Substitutions in a helical minibinder against a Parageobacillus Arm DNA-binding domain-containing protein

The binder covered a mostly helical surface of the target, an Arm DNA-binding domain-containing protein from Parageobacillus, where aliphatic and aromatic side chains lay among basic ones. All structures and changes in binding described here were computed, and none was measured.

Target sequence: MAYFRKVKAKNKKGYTWSFTIDLGRDPETGKRKQITRRGFESKKDAENAAAQLLLEIEKGEYIQPKQITLKKFMIDWLENVAKQNVKPSTFAGYKGAVYKRIIPKFGHMKLEQIKPVMITKFIRSLMKDYLKNMLSIFTPF

Starting sequence of the 84-residue binder: MSKVLFLLFEFFLDFTQLLEFLEEVEDDEEEEDEREEMFEEIESKLSEILESENPETQEEHVEELRRIVRRMRRRFRRRRRRRR

A model of the two together, with the target as the first chain:
Amino acid sequence: MAYFRKVKAKNKKGYTWSFTIDLGRDPETGKRKQITRRGFESKKDAENAAAQLLLEIEKGEYIQPKQITLKKFMIDWLENVAKQNVKPSTFAGYKGAVYKRIIPKFGHMKLEQIKPVMITKFIRSLMKDYLKNMLSIFTPF
Amino acid sequence: MSKVLFLLFEFFLDFTQLLEFLEEVEDDEEEEDEREEMFEEIESKLSEILESENPETQEEHVEELRRIVRRMRRRFRRRRRRRR
Repeated sequence: MAYFRKVKAKNKKGYTWSFTIDLGRDPETGKRKQITRRGFESKKDAENAAAQLLLEIEKGEYIQPKQITLKKFMIDWLENVAKQNVKPSTFAGYKGAVYKRIIPKFGHMKLEQIKPVMITKFIRSLMKDYLKNMLSIFTPF
Repeated sequence: MSKVLFLLFEFFLDFTQLLEFLEEVEDDEEEEDEREEMFEEIESKLSEILESENPETQEEHVEELRRIVRRMRRRFRRRRRRRR
């Protein structure tokens, strides 16, 4: 059963819609299981999203996203996976790129907030910066 | 994290290293053309990833991106070794 309410927001209306789905209690932990999503501009948008999520839950397709940041994920991956599976020079390069490029741009974001278009745009920016640097090298002073 | 996102980050890391390596190499006209062809191929695959709604198809496109980088890395390493 989905529960809808208005939530104060910094938009033109001054509020957005949210829904909460109550899944009952987890028999292993005894804690109440709830899913809350916010930021819908209309009640209809919230209702549609809730209906879709309920269908996913019924099909067993819903996987609750972890609440970790990309920074924490990538640092853990570097130290526990990459370090053991690549040459030391490759690891140093990966670590450099993670700390100098990925973390400043995305590190504060939760994993669930990140979408493919953000990363493809980031890759395109990398290519653009490379081409700009190559033109600078070939420009004599 | 979805598999597509993780594969894209892995590609980004590998691609960054390739570009840093290429910045250290002086290229002739043939090698510049090959880099431009690589960038065009990558742009095409990035567009295909965004246009697809099927995760399996998106994963295939990202794996192809990784193959492009590996192929170019091997090619430039062989040429640099022959010049030295």

The binder's first helix ran from target Phe73 and Trp77 past Ile102 toward Tyr130, while its second lay along the target helix bearing Thr120 and Arg124. Each design was made from, and compared with, the best so far, termed the template.

With methionine in place of Leu22, design 1 was predicted to engage the target about as well as the template. Both side chains, in the first helix, rested against target Tyr130, suggesting that either flexible, nonpolar group could serve. Leucine was kept.

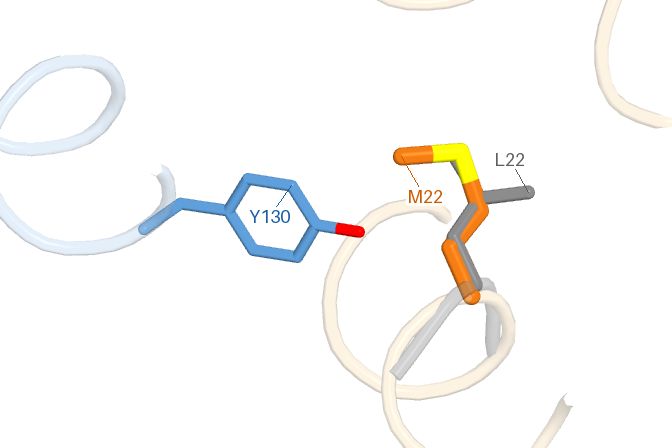
Methionine (orange) in place of binder Leu22 (gray), with target Tyr130 (blue). Each close-up shows one of several predicted models, with close polar atoms joined by dashes; the text follows the consensus of the predictions, so the two can differ.

Design 2, with alanine in place of Phe9 and isoleucine in place of Phe12, had greatly diminished predicted affinity. In the first helix, Phe9 had nestled among target Leu70, Ile102, Phe106 and Ile119, whereas alanine made no lasting contact. Ile12 still met target Ile102, Phe122 and Ile123 but no longer reached Arg101 or Leu126. The smaller side chains probably left this hydrophobic surface underfilled, although their separate costs were unresolved.

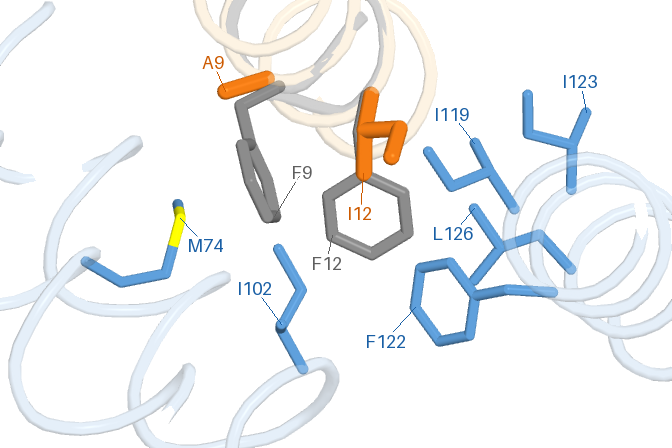
Ala9 and Ile12 with target Ile102, Ile119, Phe122, Ile123 and Leu126, the old binder overlaid on the new pose.

Introducing glutamate in place of Leu50 made design 3 a stronger binder in the model. This second-helix residue kept leucine's contacts with target Val117 and Thr120, and added a hydrogen bond to Thr120 and a salt bridge with Arg124. Glutamate apparently suited the site because its methylene groups could pack while its carboxylate reached polar partners. This design became the template.

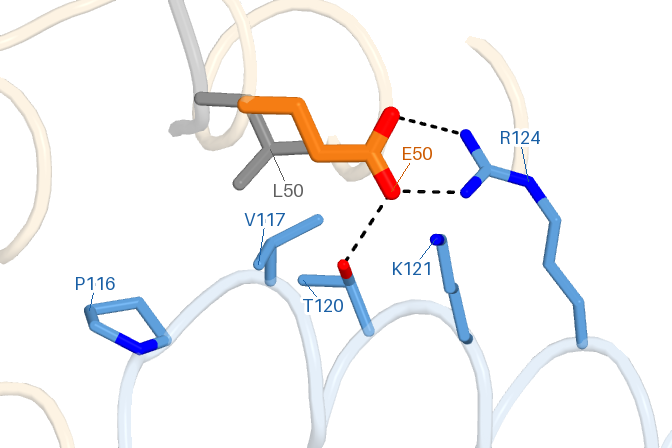
Glutamate in place of Leu50, with target Val117, Thr120 and Arg124.

Predicted affinity with alanine in place of Thr16, in design 4, turned out essentially unchanged. Threonine, in the first helix, had lain against target Ala97, while alanine only grazed Leu126. The threonine contact seemed to contribute little, and the template stood.

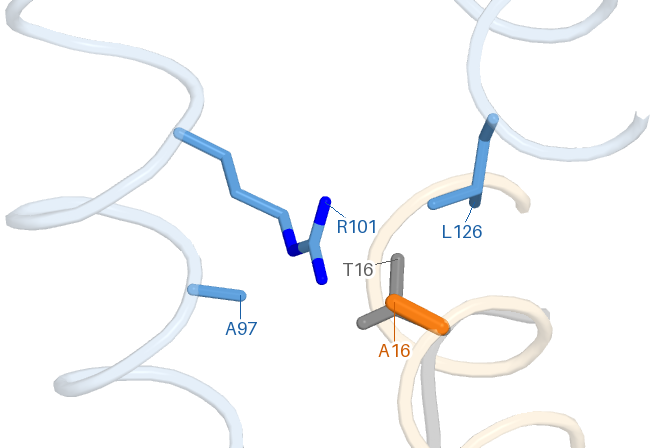
Alanine in place of Thr16, with target Ala97, Arg101 and Leu126.

With tyrosine in place of both Phe12 and Leu46, design 5 was predicted to engage the target far less well. Tyr12 preserved the phenylalanine's contacts. Tyr46, in the second helix, kept leucine's contacts with target Thr120, Ile123 and Arg124 and extended to Met127. Nearby, however, binder Ile42 lost Met127 and Ser47 lost its hydrogen bond to Arg124. Crowding at position 46 or burial of a hydroxyl at position 12 could have been responsible.

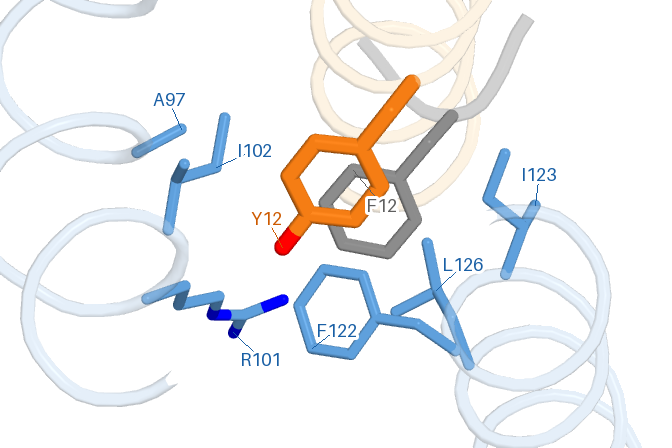
Tyrosine in place of Phe12, with target Arg101, Ile102, Phe122, Ile123 and Leu126.

Design 6 carried lysine in place of Leu13 and isoleucine in place of Leu22, and its computed affinity fell sharply. Leu13, in the first helix, had contacted target Trp77, Tyr94, Ala97, Val98 and Ile102, of which lysine retained only Tyr94 and Ala97. Ile22 scarcely reached target Tyr130, and binder Asp14 and Gln17 lost their hydrogen bonds to the target. A charge in the nonpolar surroundings of position 13 was a plausible cause, though it was not tested alone.

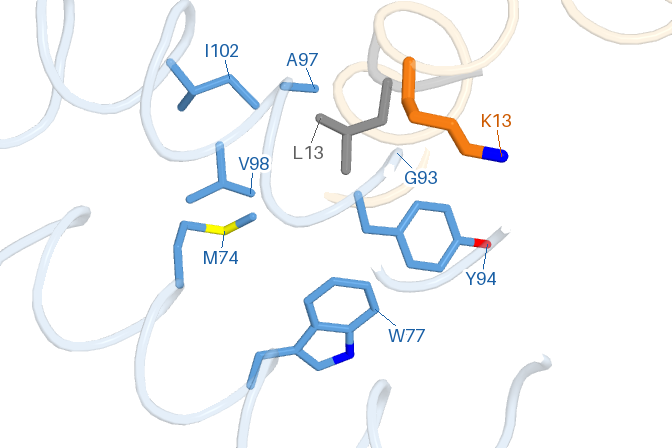
Lysine in place of Leu13, with target Trp77, Tyr94, Ala97, Val98 and Ile102.

Placing asparagine at Leu22 and glutamate at Leu46 left design 7 a weaker predicted binder. Asn22 largely withdrew from target Tyr130. Glu46 kept leucine's packing partners and formed a salt bridge with target Arg124, but binder Glu43 lost its own bridge to that arginine. The new carboxylate may thus have merely displaced an existing one, while both positions became less hydrophobic.

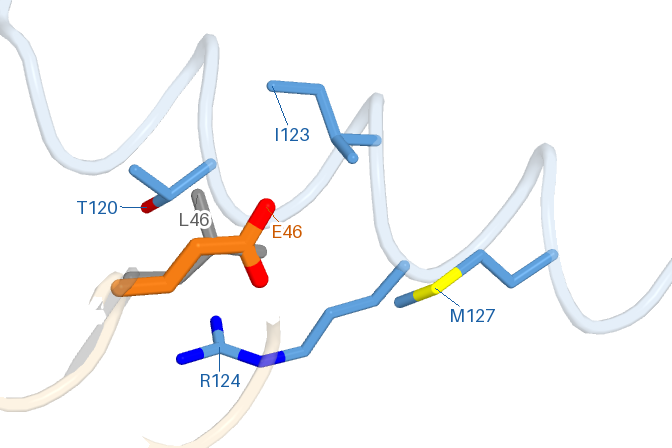
Glutamate in place of Leu46, with target Thr120, Ile123, Arg124 and Met127, the old binder overlaid on the new pose.

Modelled affinity with methionine in place of Glu50, in design 8, was lower. Methionine lay against target Pro116, Val117 and Thr120 but could form neither the hydrogen bond to Thr120 nor the salt bridge with Arg124. Together with the earlier leucine, this suggested that polar interactions mattered more here than extra nonpolar contact. Glutamate was kept.

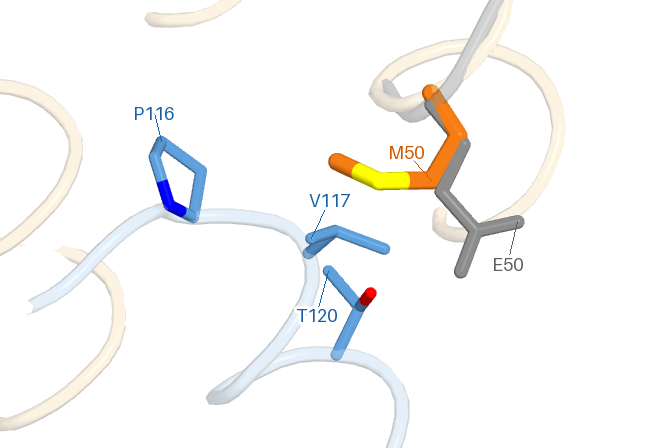
Methionine in place of Glu50, with target Pro116, Val117 and Thr120, the old binder overlaid on the new pose.

With serine in place of Leu5 and leucine in place of Gln17, design 9 was expected to engage the target better than the template. At the start of the first helix, serine only brushed target Ile114, Lys115 and Pro116, where leucine had packed. Binder Met1 meanwhile gained a backbone hydrogen bond with target Leu111, and Phe9 reached Ile114. Leu17 gave up glutamine's hydrogen bond to the backbone of target Thr90 but still covered Thr90, Gly93 and Tyr94. Closer seating of the amino terminus or a more hydrophobic cover for that patch might explain the gain. Both substitutions were carried forward.

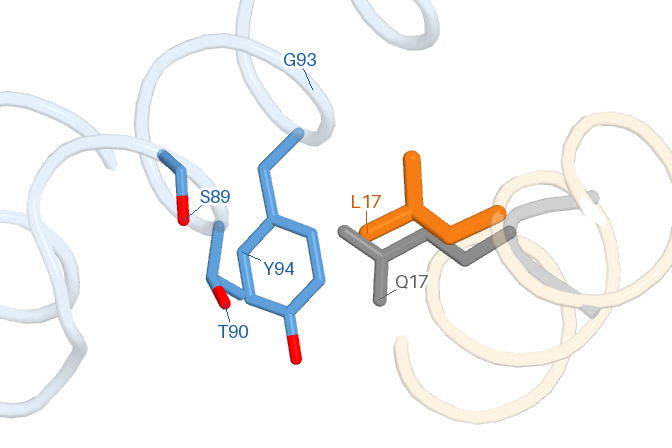
Leucine in place of Gln17, with target Thr90, Gly93 and Tyr94.

Design 10, with arginine in place of Leu19 and valine in place of Ile42, showed diminished predicted affinity. Leu19, in the first helix, had rested on target Leu126 and Tyr130; arginine lost both and approached the like charge of target Arg101. Val42, in the second helix, still contacted target Met127. Repulsion and lost packing at position 19 offered the likelier explanation, without excluding a cost from valine.

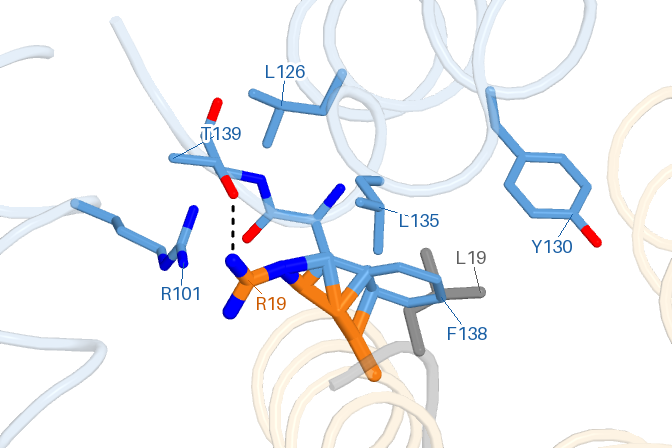
Arginine in place of Leu19, with target Arg101, Leu126 and Tyr130.

Introducing glutamate in place of both Val25 and Asp27 made design 11 a stronger predicted binder. Neither original residue, in the loop between the helices, had held a steady contact, and Glu25 made none either. The longer Glu27 lay against target Tyr130 and hydrogen bonded to it, while binder Arg35 exchanged its hydrogen bond to that tyrosine for packing. Binder Glu20 also gained a salt bridge with target Arg101. The added reach at position 27 may have helped, and both substitutions entered the template.

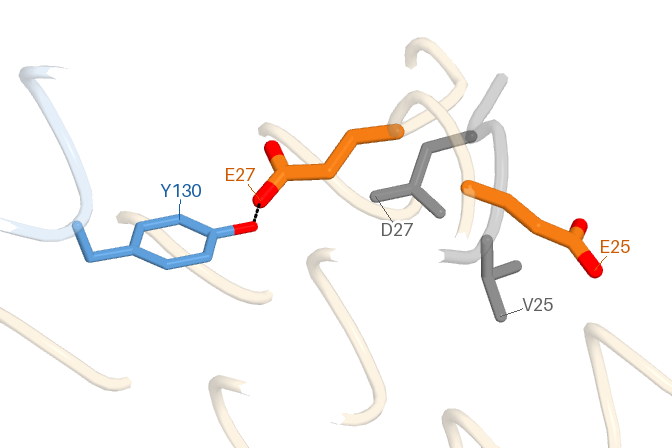
Glutamate in place of Val25 and Asp27, with target Tyr130.

Computed affinity with alanine in place of Glu23 and proline in place of Glu26, in design 12, came out lower. Glu23, late in the first helix, had contacted target Tyr130 and Leu135, whereas alanine merely skimmed Met134. Position 26 remained clear of the target. Binder Glu27 lost Tyr130 and Glu20 lost its salt bridge, although Arg35 and the Leu22 backbone gained hydrogen bonds to Tyr130. The shorter side chain or a loop constrained by proline could have unsettled this region.

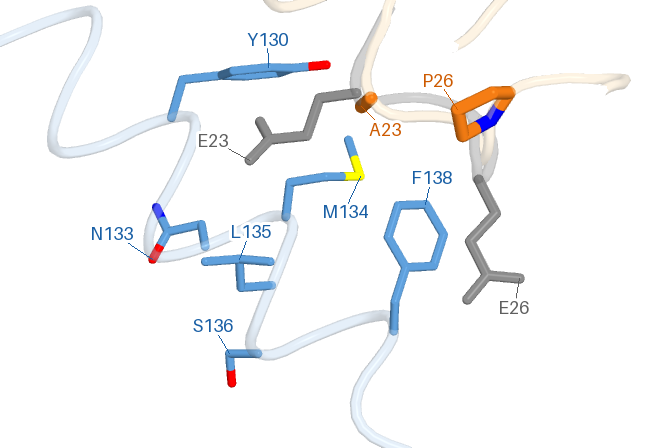
Ala23 and Pro26, with target Tyr130, Met134 and Leu135.

With tyrosine in place of Phe12 and isoleucine in place of Arg35, design 13 was predicted to engage the target much as the template did. Tyr12 again kept the phenylalanine's contacts. Ile35, in the second helix, retained target Tyr130 and added Met134, while binder Leu22 and Glu27 ceased packing against Tyr130. The apparent tolerance of Tyr12 pointed to Tyr46 as the main liability in design 5, although the templates and accompanying substitutions differed. Neither change was adopted.

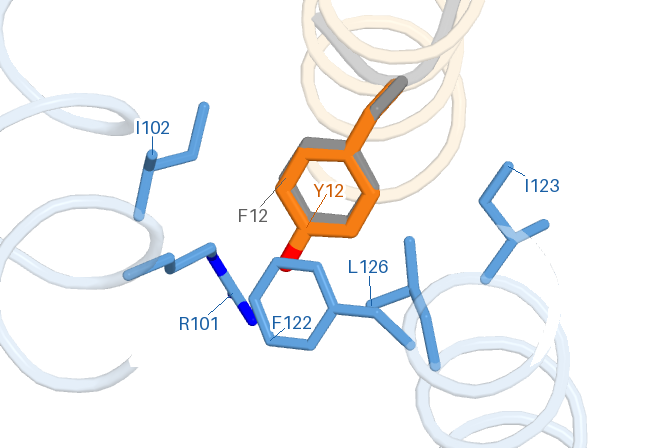
Tyrosine in place of Phe12, with target Arg101, Ile102, Phe122, Ile123 and Leu126.

Design 14, with aspartate in place of both Leu17 and Glu27, had reduced modelled affinity. Asp17 made no steady contact where leucine had covered target Thr90, Gly93 and Tyr94. Asp27 lost target Tyr130 and only grazed Met134, and the salt bridge from binder Glu20 disappeared. Aspartate was probably too short at either site, and costly to desolvate at position 17, but the effects were not separated.

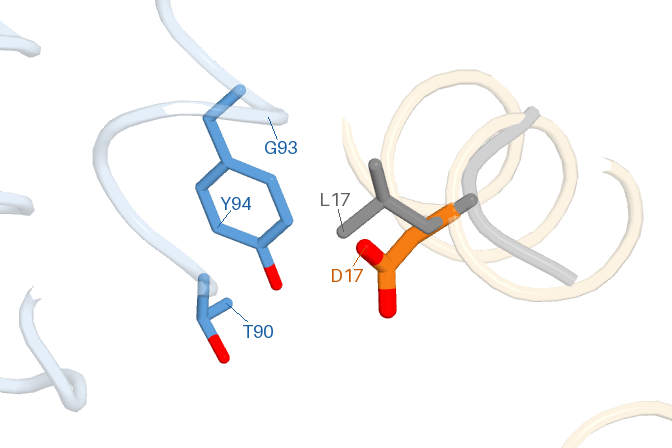
Aspartate in place of Leu17, with target Thr90, Gly93 and Tyr94.

Introducing arginine in place of Ser47 left design 15 binding much like the template in the model. Serine, in the second helix, had hydrogen bonded to target Arg124, which the arginine hardly touched. That bond appeared dispensable, and the flexible side chain presumably avoided the like charge. Serine was kept.

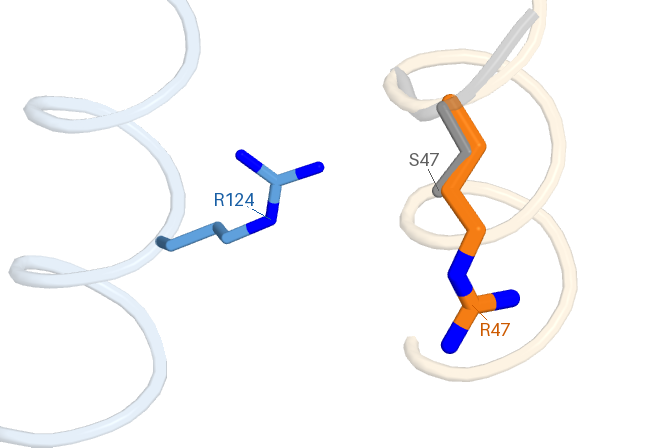
Arginine in place of Ser47, with target Arg124.

Predicted affinity with valine in place of Leu13, in design 16, was about the same. Valine retained target Tyr94 and Ala97 but lost Trp77, Val98 and Ile102. Binder Glu10 gained contact with Trp77, perhaps in compensation, while Glu20 lost its salt bridge. Lysine at position 13 had given up the same packing partners as valine, so the decline in design 6 more likely reflected its charge, or the accompanying Ile22, than that lost packing alone. Leucine was kept.

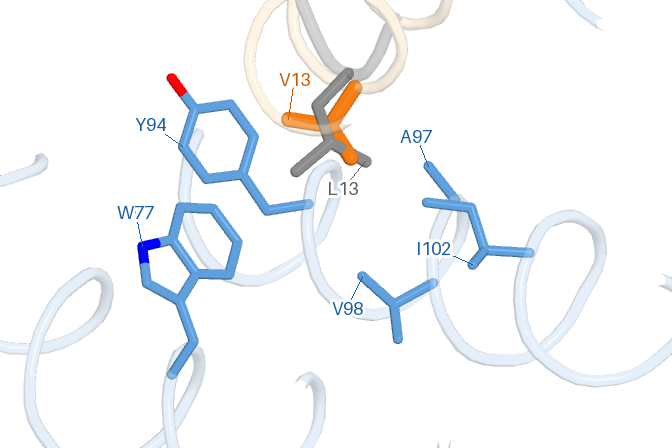
Valine in place of Leu13, with target Trp77, Tyr94, Ala97, Val98 and Ile102.

The best overall was design 11, which carried Ser5, Leu17, Glu25, Glu27 and Glu50. It was predicted to bind far better than the starting design, and its interface was modelled with confidence.

Final sequence: MSKVSFLLFEFFLDFTLLLEFLEEEEEDEEEEDEREEMFEEIESKLSEIEESENPETQEEHVEELRRIVRRMRRRFRRRRRRRR

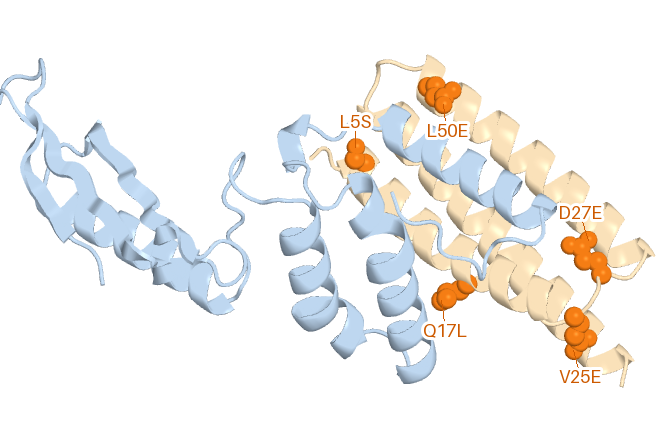
The final complex, with the target pale blue, the binder pale orange and side chains differing from the start as orange spheres.

The predictions favored a hydrophobic face on the binder's first helix, with large aromatics at positions 9 and 12 against the surface around target Ile102, Ile119 and Phe122. Leucine or valine served at position 13, and leucine at positions 17, 19 and 22, as well as at 46 in the second helix. At the margins, they favored glutamate at position 50, beside target Thr120 and Arg124, and at positions 23 and 27, beside Tyr130. Binder positions 16 and 47 tolerated the substitutions tried, and only the preference at position 50 was isolated by single substitutions. On the evidence of paired changes, the features to avoid were smaller residues at 9 and 12 together, positive charge at 13 or 19, aspartate at 17 and 27, tyrosine or glutamate at 46, and alanine at 23 combined with proline at 26.